Researcher: The target is a Planctomycetota bacterium protein containing the C-terminal domain of Tsr3, the 16S/18S rRNA aminocarboxypropyltransferase. The site is an arginine-rich helical stretch and its neighbouring loops.

Target sequence: MSAEIILLRLNKESPKKCSLTPLRGREEWPIRWIHCALGDEVEVGEVTLLHPDGEPLGPEDASRPLLLIDSSWRDLPRVLRGVQGTLHKRSLPKGLVTAYPRKSNYFEDPETGLASIEALHAAIAMLGQRDDRLLEGYYWAEQYLERNAALLEAGA

Starting 68-residue minibinder: MSIYDEAYDEMIDVLDELEEADGDLDRLRDLYNRFMEAYEIAKESPEYKRYVEYDIKEIFAILKHKLQ

Predicted complex (target, then binder):
Amino acid sequence: MSAEIILLRLNKESPKKCSLTPLRGREEWPIRWIHCALGDEVEVGEVTLLHPDGEPLGPEDASRPLLLIDSSWRDLPRVLRGVQGTLHKRSLPKGLVTAYPRKSNYFEDPETGLASIEALHAAIAMLGQRDDRLLEGYYWAEQYLERNAALLEAGA
Amino acid sequence: MSIYDEAYDEMIDVLDELEEADGDLDRLRDLYNRFMEAYEIAKESPEYKRYVEYDIKEIFAILKHKLQ
Repeated sequence: MSAEIILLRLNKESPKKCSLTPLRGREEWPIRWIHCALGDEVEVGEVTLLHPDGEPLGPEDASRPLLLIDSSWRDLPRVLRGVQGTLHKRSLPKGLVTAYPRKSNYFEDPETGLASIEALHAAIAMLGQRDDRLLEGYYWAEQYLERNAALLEAGA
Repeated sequence: MSIYDEAYDEMIDVLDELEEADGDLDRLRDLYNRFMEAYEIAKESPEYKRYVEYDIKEIFAILKHKLQ
């Protein structure tokens, strides 16, 4: 992994519930952590933005930094208004299944959303640089890998 | 900020407020009316169209729960 990974977290989200928390302090990857509030401006440069509306993510994207935004679906447009740079939207394959036991009190999740660490791991895999060490400290890692084995290996 | 940005932000602010509200019918009715006024504006934006499709489902689900 040679390109930077930019993890942008909206301060409104609880750090204790963030699946990315085990990555804090790890130096195996070129991770840049950014925290923002709604209304902040954040300069990211030219990046690959992981976004469901994007074109499929592929190995040709590996030379650009990867931006993952850790916010709710409904907050994403407000966060993106403050993100400054050239954003190449790219999407993960359809059919990836979260192992995270998510229960909406009122509402089905409008995105069948991977946990943030699952999305990061899958993105790195689609870039041709799969690294299961990213999942260390993630309680549901084994189930996630089992459920998605075929799609994670199809990059070959 | 565009009129669509303001409308979308109002929708989300209402959803946040509604999640914390009790079952007071007058309060729930007021929140619903604020949401729908903003929704009618935001749904016309290509940028927000796909987001508002889910947000409209979310407010009905929350209201159904609060009214029981």

How do they meet?

Modeller: Every structure and binding outcome here is computed, not measured. Binder helix 1 offers acidic side chains to target Lys12, Arg74, Arg78 and Arg81, while helix 3 lies across target Trp73, Pro77, Tyr106 and Phe107. Each variant mutates the best binder so far, the reference, and is compared with it.

Researcher: What about aspartate 16 to glutamate, serine 45 to tyrosine, tyrosine 51 to aspartate and isoleucine 62 to valine?

Modeller: Asp16 pairs with target Lys12 and Arg74, and loop residue Ser45 has no steady partner. Tyr51 hydrogen-bonds to target His51 and rests against Trp73 and Pro77, while Ile62 meets target Tyr106. The variant ranks far worse, with no reliable pose. Putting a charge against nonpolar rings may contribute.

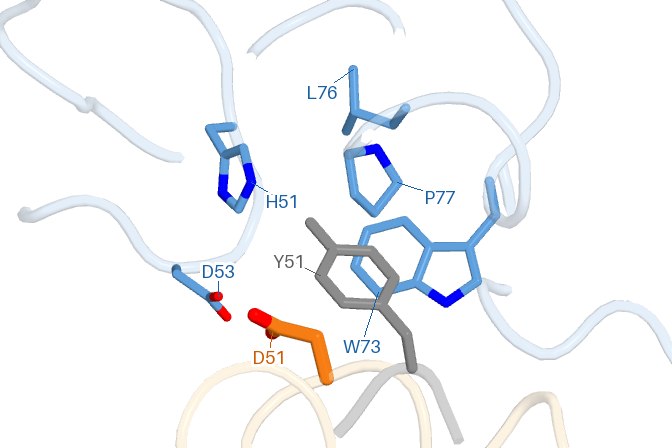
Tyrosine 51 to aspartate, overlaid on the reference pose near target His51, Trp73 and Pro77, with the old side chain gray, the new orange and the target blue. Only one of the repeated predictions is pictured each time, with dashes for its possible hydrogen bonds; the discussion ignores those that don't recur across predictions.

Researcher: And aspartate 16 to glutamate, tyrosine 51 to phenylalanine, glutamate 53 to phenylalanine and aspartate 55 to alanine?

Modeller: Asp16 and Tyr51 sit as described. On helix 3, Glu53 has no steady contact and Asp55 grazes target Arg74. This set is predicted to boost binding and becomes the reference. Phe51 lies against target Leu76 and Pro77, and Ala55 against Trp73, while Glu16 and Phe53 only brush the target. A less polar face probably suits this patch, though no single mutation can take the credit.

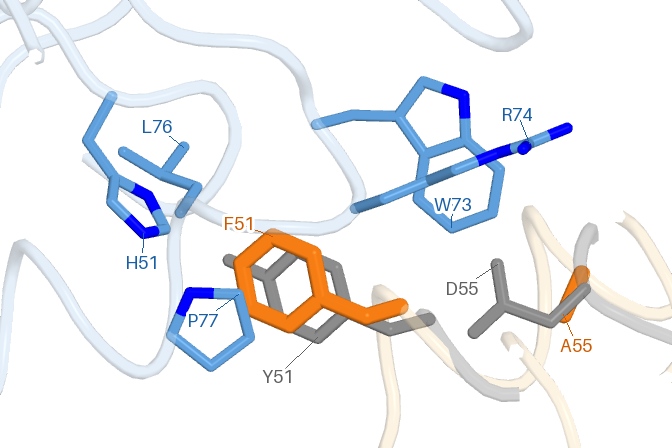
Tyrosine 51 to phenylalanine and aspartate 55 to alanine, near target Trp73, Leu76 and Pro77.

Researcher: What about leucine 15 to aspartate with phenylalanine 51 to tyrosine?

Modeller: Leu15, on helix 1, touches target Trp73 and Arg74; Phe51 touches Leu76 and Pro77. Predicted binding is about unchanged, so the reference stays. Asp15 pairs with target Arg74 and Tyr51 regains its hydrogen bond, perhaps offset by binder Ile12 and Glu58 leaving target Trp73.

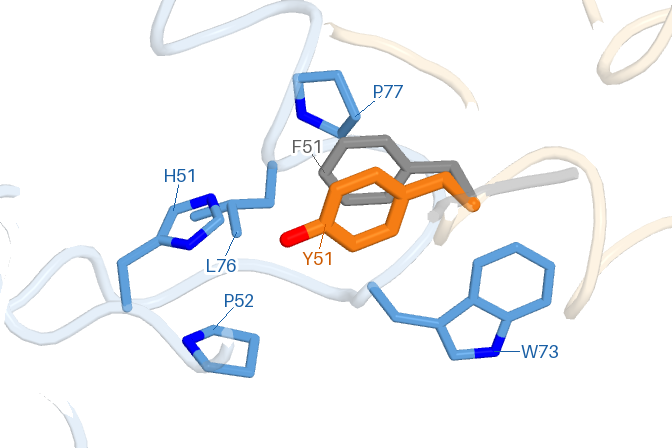
Phenylalanine 51 to tyrosine, near target His51, Trp73 and Pro77.

Researcher: Aspartate 5 to glutamate, tyrosine 48 to tryptophan, alanine 61 to valine and isoleucine 62 to tyrosine?

Modeller: Asp5 and Tyr48 engage target Arg81, Tyr48 also meets Pro77, and Ala61 and Ile62 touch target Tyr106. The modelled interface deteriorates sharply, leaving no trustworthy pose. All four side chains grow, so crowding is plausible.

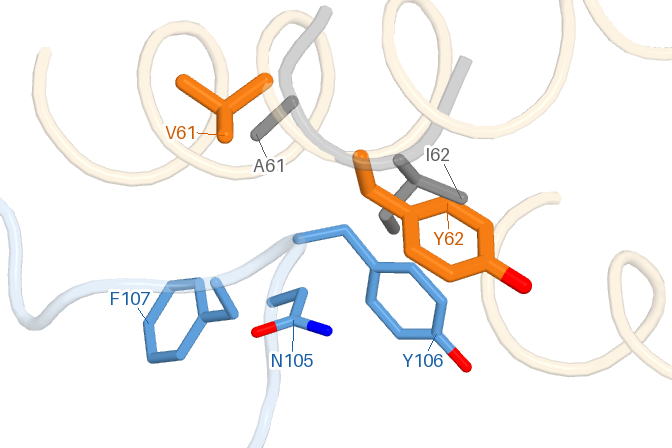
Alanine 61 to valine and isoleucine 62 to tyrosine, overlaid on the reference pose near target Tyr106 and Phe107.

Researcher: How about leucine 15 to glutamate with glutamate 58 to phenylalanine?

Modeller: Both original residues contact target Trp73 and Arg74, with Glu58 forming a salt bridge to the arginine and also touching target Phe107. This is a poorer predicted binder. Glu15 now pairs with Arg74 and Phe58 rests on Arg74 and Phe107, but binder Ile12 and Ala55 lose Trp73. The new bridge apparently cannot repay those losses.

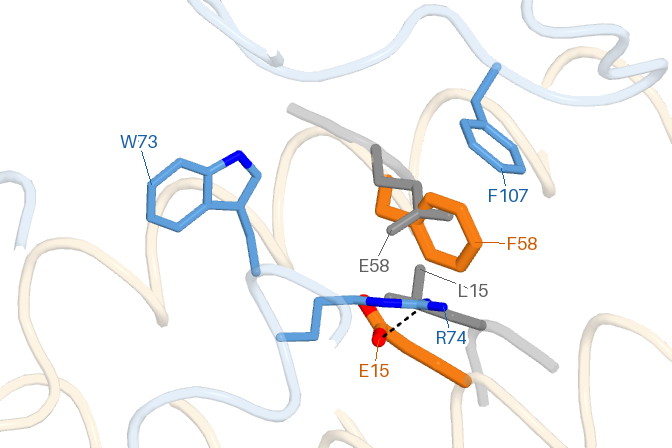
Glutamate 58 to phenylalanine and leucine 15 to glutamate, near target Trp73, Arg74 and Phe107.

Researcher: Tyrosine 8 to phenylalanine, glutamate 47 to aspartate, glutamate 58 to lysine and isoleucine 62 to tyrosine?

Modeller: Tyr8 hydrogen-bonds to the backbone of target Arg74 and touches Pro77. Glu47 and Glu58 pair with target Arg81 and Arg74 respectively, and Ile62 meets Tyr106. The variant is predicted to bind far worse, and its placement is uncertain. Lysine may repel Arg74, and phenylalanine lacks the hydroxyl for that backbone bond.

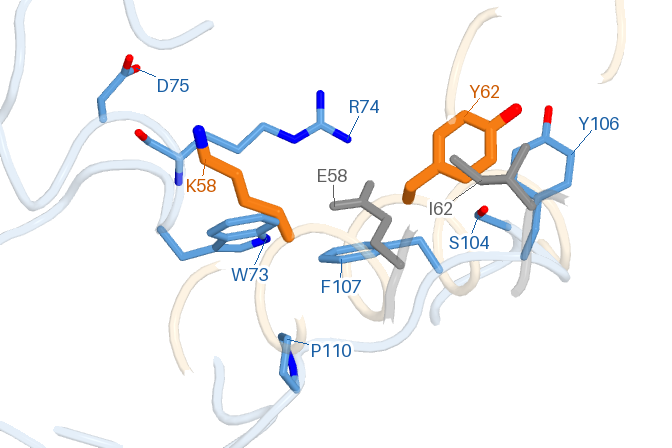
Glutamate 58 to lysine and isoleucine 62 to tyrosine, overlaid on the reference pose near target Arg74 and Tyr106.

Researcher: What of glutamate 6 to lysine, valine 14 to threonine, alanine 55 to leucine and glutamate 58 to leucine?

Modeller: Glu6 and Val14, on helix 1, lack steady contacts; Ala55 and Glu58 both touch target Trp73. The variant ranks worse. Both leucines reach Trp73, but the pose shifts, and target Arg74 loses binder Glu19 and Glu58 while gaining Asp9. Disturbing that charge network may be the cost.

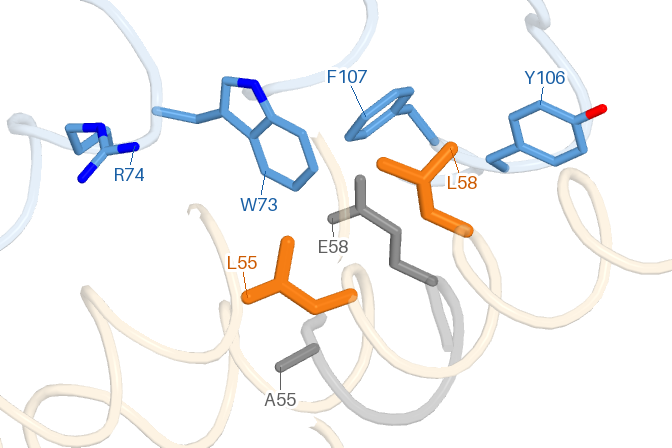
Glutamate 58 to leucine and alanine 55 to leucine, near target Trp73, Arg74 and Tyr106.

Researcher: Tyrosine 8 to serine with lysine 57 to tyrosine?

Modeller: Tyr8 and Lys57 hydrogen-bond to the target backbone, at Arg74 and Pro110 respectively. The pair is predicted to diminish binding. Ser8 bonds to target Arg81 instead, and Tyr57 lies against target Glu108 and Pro110. Serine is probably too short to replace the ring on Pro77.

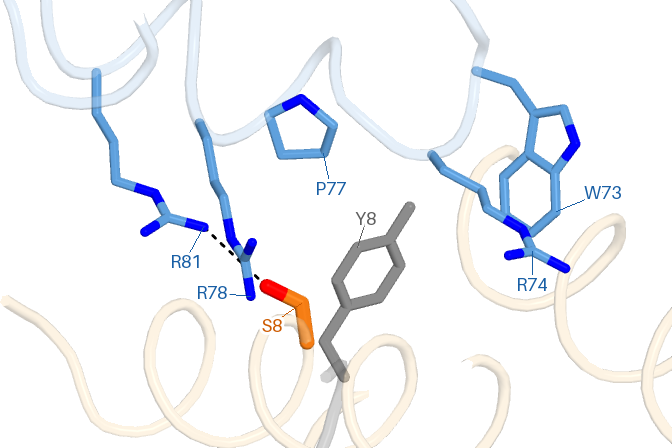
Tyrosine 8 to serine, near target Arg74, Pro77 and Arg81.

Researcher: And tyrosine 8 to leucine, phenylalanine 51 to tyrosine, lysine 57 to arginine and glutamate 58 to glutamine?

Modeller: Tyr8 and Phe51 share target Pro77, Lys57 bonds to target Pro110, and Glu58 pairs with Arg74. This is a much poorer predicted binder. Leu8 and Tyr51 keep Pro77, and Arg57 pairs with target Glu108, but Gln58 touches Arg74 without a salt bridge. Losing both that bridge and Tyr8's backbone bond likely matters.

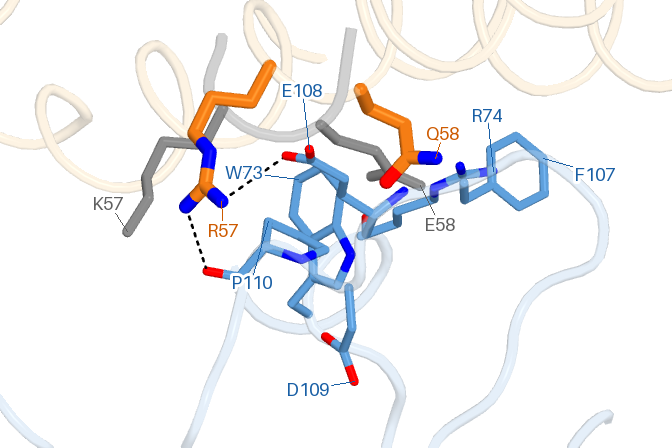
Glutamate 58 to glutamine and lysine 57 to arginine, near target Arg74, Phe107 and Glu108.

Researcher: Aspartate 9 to alanine with tyrosine 48 to glutamine?

Modeller: Asp9 pairs with target Arg78, while Tyr48 covers target Pro77 and hydrogen-bonds to Arg81. The modelled interface deteriorates. Ala9 and Gln48 merely skim Arg78 and Pro77, suggesting that the charge, the ring or both are useful.

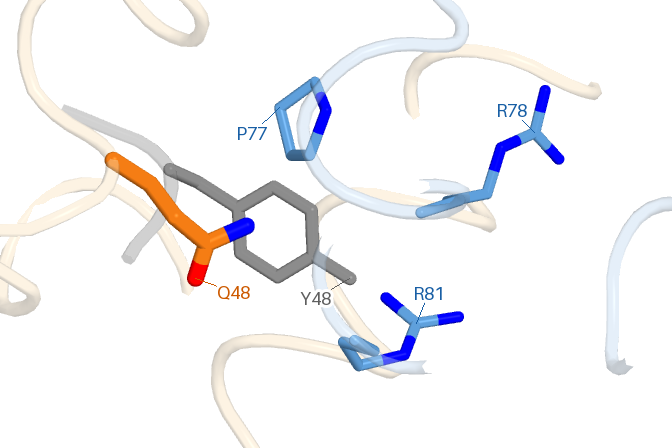
Tyrosine 48 to glutamine, near target Pro77, Arg78 and Arg81.

Researcher: What about isoleucine 12 to glutamate, arginine 50 to glutamine, lysine 57 to glutamate and glutamate 58 to glutamine?

Modeller: Ile12 and Glu58 contact target Trp73 and Arg74, Arg50 pairs with target Asp53 and Glu111, and Lys57 bonds to Pro110. The variant ranks far worse, without a dependable pose. Removing salt bridges while charging a nonpolar contact could explain it.

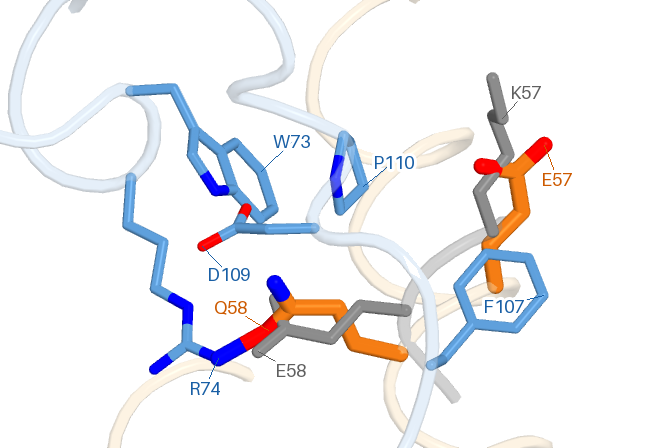
Glutamate 58 to glutamine and lysine 57 to glutamate, near target Arg74, Phe107 and Pro110.

Researcher: Aspartate 5 to tryptophan, tyrosine 8 to serine, phenylalanine 53 to lysine and tyrosine 54 to leucine?

Modeller: Asp5 and Tyr8 hold target Arg81 and Arg74. Phe53 grazes target Glu111, and Tyr54 touches target Trp73, Pro110 and Glu111. These mutations are predicted to diminish binding greatly. No clear pose emerges, so blaming the lost helix 1 bonds is only a guess.

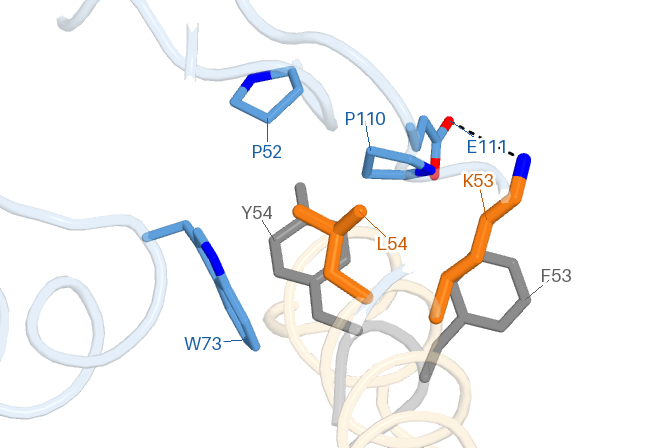
Tyrosine 54 to leucine and phenylalanine 53 to lysine, near target Trp73, Pro110 and Glu111.

Researcher: How about aspartate 5 to glutamine, tyrosine 8 to methionine, phenylalanine 51 to valine and histidine 65 to methionine?

Modeller: Asp5 pairs with target Arg81, Tyr8 and Phe51 meet Pro77, and His65 touches target Asn105 and Tyr106. The variant is predicted to bind much worse. Gln5 still touches Arg81, Met8 and Val51 keep Pro77, and Met65 hardly reaches Tyr106. Binder Tyr48 also loses its contacts. Packing alone seemingly cannot replace the lost polar bonds.

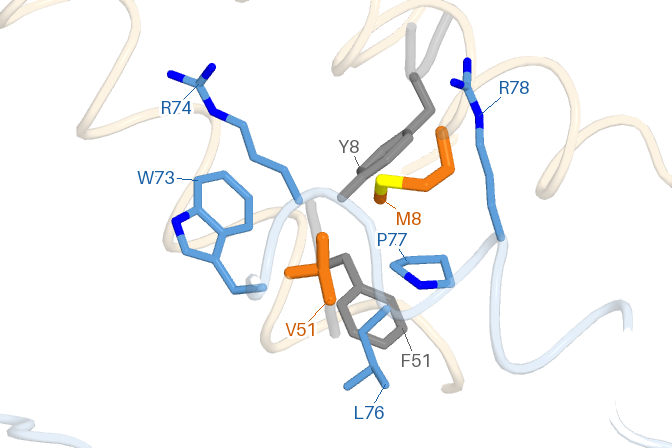
Phenylalanine 51 to valine and tyrosine 8 to methionine, near target Trp73, Arg74 and Pro77.

Researcher: Methionine 1 to lysine with tyrosine 54 to leucine?

Modeller: Met1, at the chain's tip, has no steady partner; Tyr54 spans target Trp73, Pro110 and Glu111. The modelled interface improves, making this the reference. Leu54 touches only Trp73, Lys1 sits near the like-charged target Arg81, and binder Tyr8 gains target Arg78. Leucine may fit more comfortably, but the contacts don't clearly explain the gain.

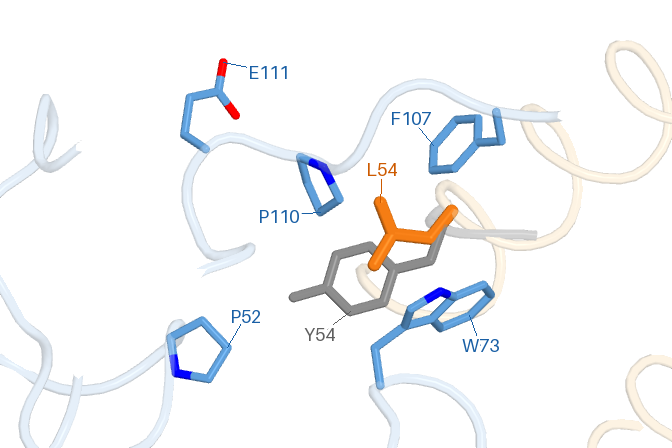
Tyrosine 54 to leucine, near target Trp73, Pro110 and Glu111.

Researcher: Isoleucine 3 to lysine with arginine 27 to tyrosine?

Modeller: They sit on helices 1 and 2, without steady target contacts. The variant ranks worse. Neither replacement engages the target, though binder Asp5 loses a backbone hydrogen bond with target Arg81. Any effect is presumably indirect.

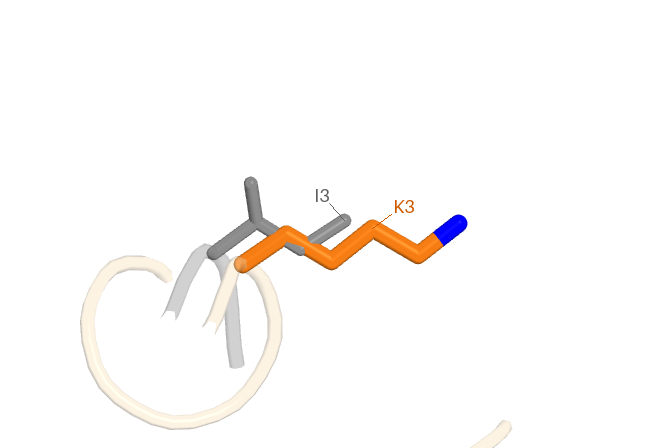
Isoleucine 3 to lysine, with no target residue close enough to draw.

Researcher: And aspartate 5 to tyrosine, leucine 15 to tryptophan, phenylalanine 51 to methionine and leucine 54 to tryptophan?

Modeller: Asp5, Leu15 and Leu54 meet target Arg81, Arg74 and Trp73 respectively; Phe51 touches target His51, Leu76 and Pro77. This is a far poorer predicted binder, with no convincing placement. The bulky new rings may not fit.

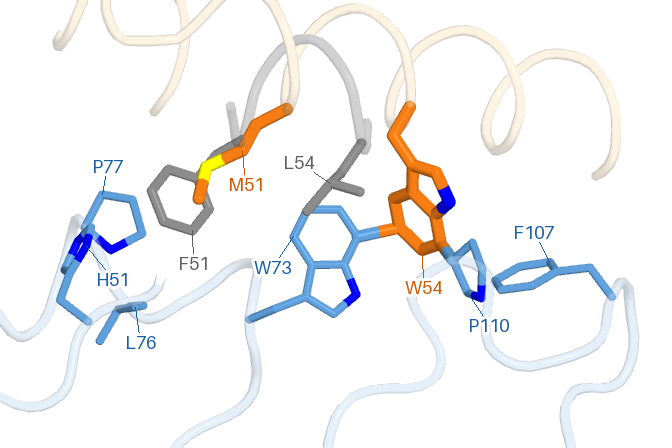
Phenylalanine 51 to methionine and leucine 54 to tryptophan, near target His51, Trp73 and Pro77.

Researcher: Phenylalanine 51 to asparagine with isoleucine 62 to arginine?

Modeller: Phe51 covers the patch around target Leu76, and Ile62 touches target Tyr106. The modelled interface deteriorates severely. Asn51 bonds to the backbone of target Trp73 but leaves Leu76, while Arg62 approaches target Arg74. Lost nonpolar cover and charge repulsion are both plausible causes.

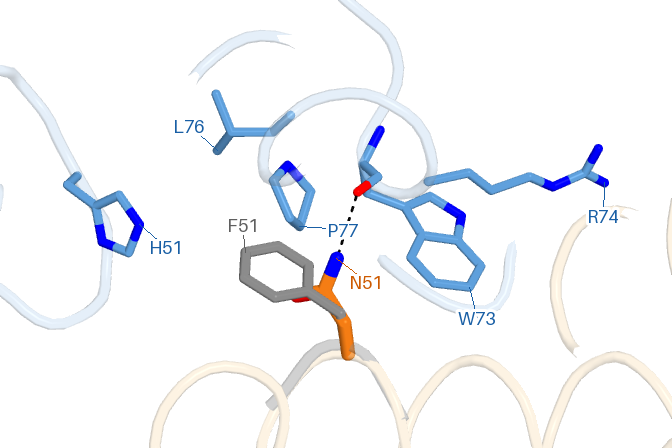
Phenylalanine 51 to asparagine, near target Trp73, Leu76 and Pro77.

Researcher: Glutamate 47 to alanine with phenylalanine 60 to leucine?

Modeller: Neither helix 3 residue steadily touches the target in this reference. The variant ranks about level and is not kept. Ala47 just brushes target Pro77 and Leu60 stays clear, so both positions seem peripheral.

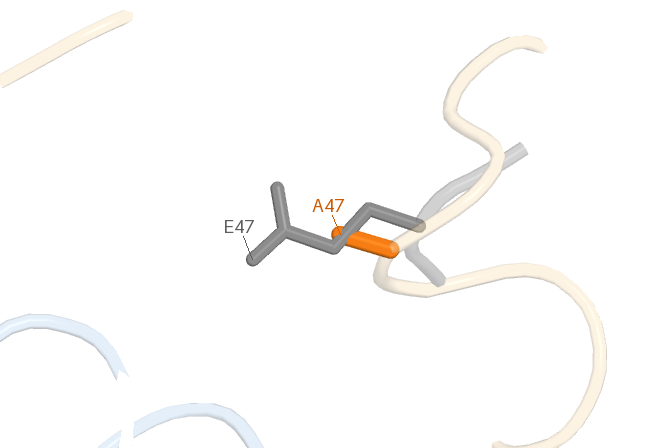
Glutamate 47 to alanine, with no target residue close enough to draw.

Researcher: What about glutamate 6 to isoleucine, arginine 27 to tyrosine, glutamate 37 to arginine and leucine 54 to tyrosine?

Modeller: Of these, only Leu54 steadily touches the target, at Trp73. The variant is predicted to bind far worse. Tyr54 keeps Trp73 and the others stay clear, but binder Asp5 loses some contact with target Arg81. The contacts don't explain so large a drop.

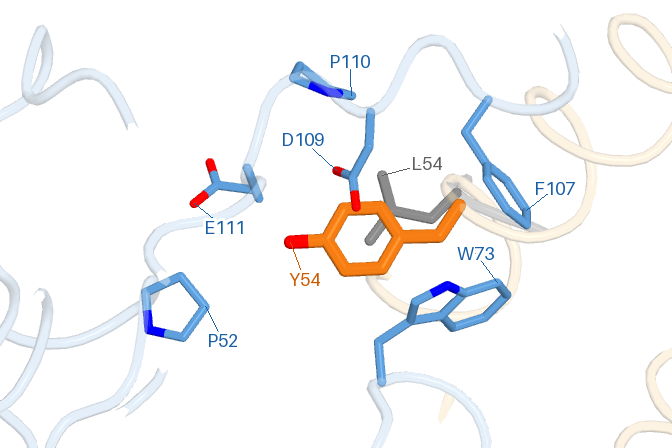
Leucine 54 to tyrosine, near target Trp73, Phe107 and Pro110.

Researcher: Which design is best overall?

Modeller: The one carrying methionine 1 to lysine, aspartate 16 to glutamate, tyrosine 51 to phenylalanine, glutamate 53 to phenylalanine, tyrosine 54 to leucine and aspartate 55 to alanine. It ranks far better than the start, with a confidently predicted interface.

Its sequence: KSIYDEAYDEMIDVLEELEEADGDLDRLRDLYNRFMEAYEIAKESPEYKRFVFLAIKEIFAILKHKLQ

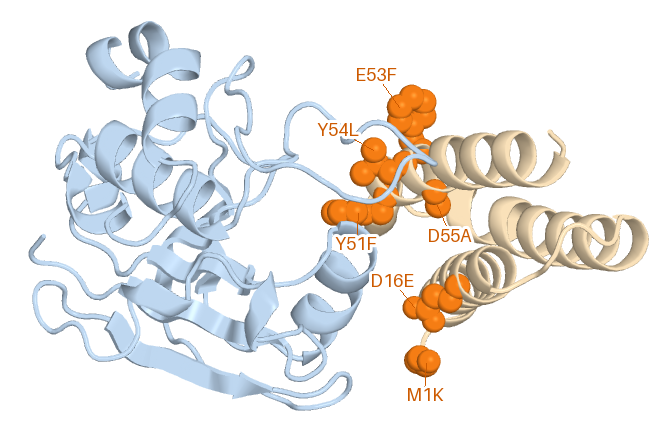
The whole final complex, with the target pale blue, the binder pale orange and side chains that differ from the start as orange spheres.

Researcher: So what does this target want from a binder?

Modeller: The predictions favor acids facing the target's positive charges: binder Asp5 and Asp9 at Arg81 and Arg78, Glu19 and Glu58 at Arg74, and Glu16 at Lys12. They also favor binder Tyr8 and Tyr48, which combine a ring against target Pro77 with a hydrogen bond. Every variant replacing Tyr8, Tyr48 or Glu58 ranks worse, though always alongside other mutations.

Nearby, they favor nonpolar side chains: binder Phe51 on target Leu76 and Pro77, where tyrosine also seems tolerable, Leu54 on target Trp73 with a small Ala55 beside it, and Ile12 and Leu15 along target Arg74. Binder Ala61, Ile62 and His65 cover target Tyr106, and binder Arg50 pairs with target Asp53.

They disfavor positive charge near target Arg74, small polar residues at binder position 51, and enlarging several interface side chains at once. Since the mutations come in groups, each preference remains an inference.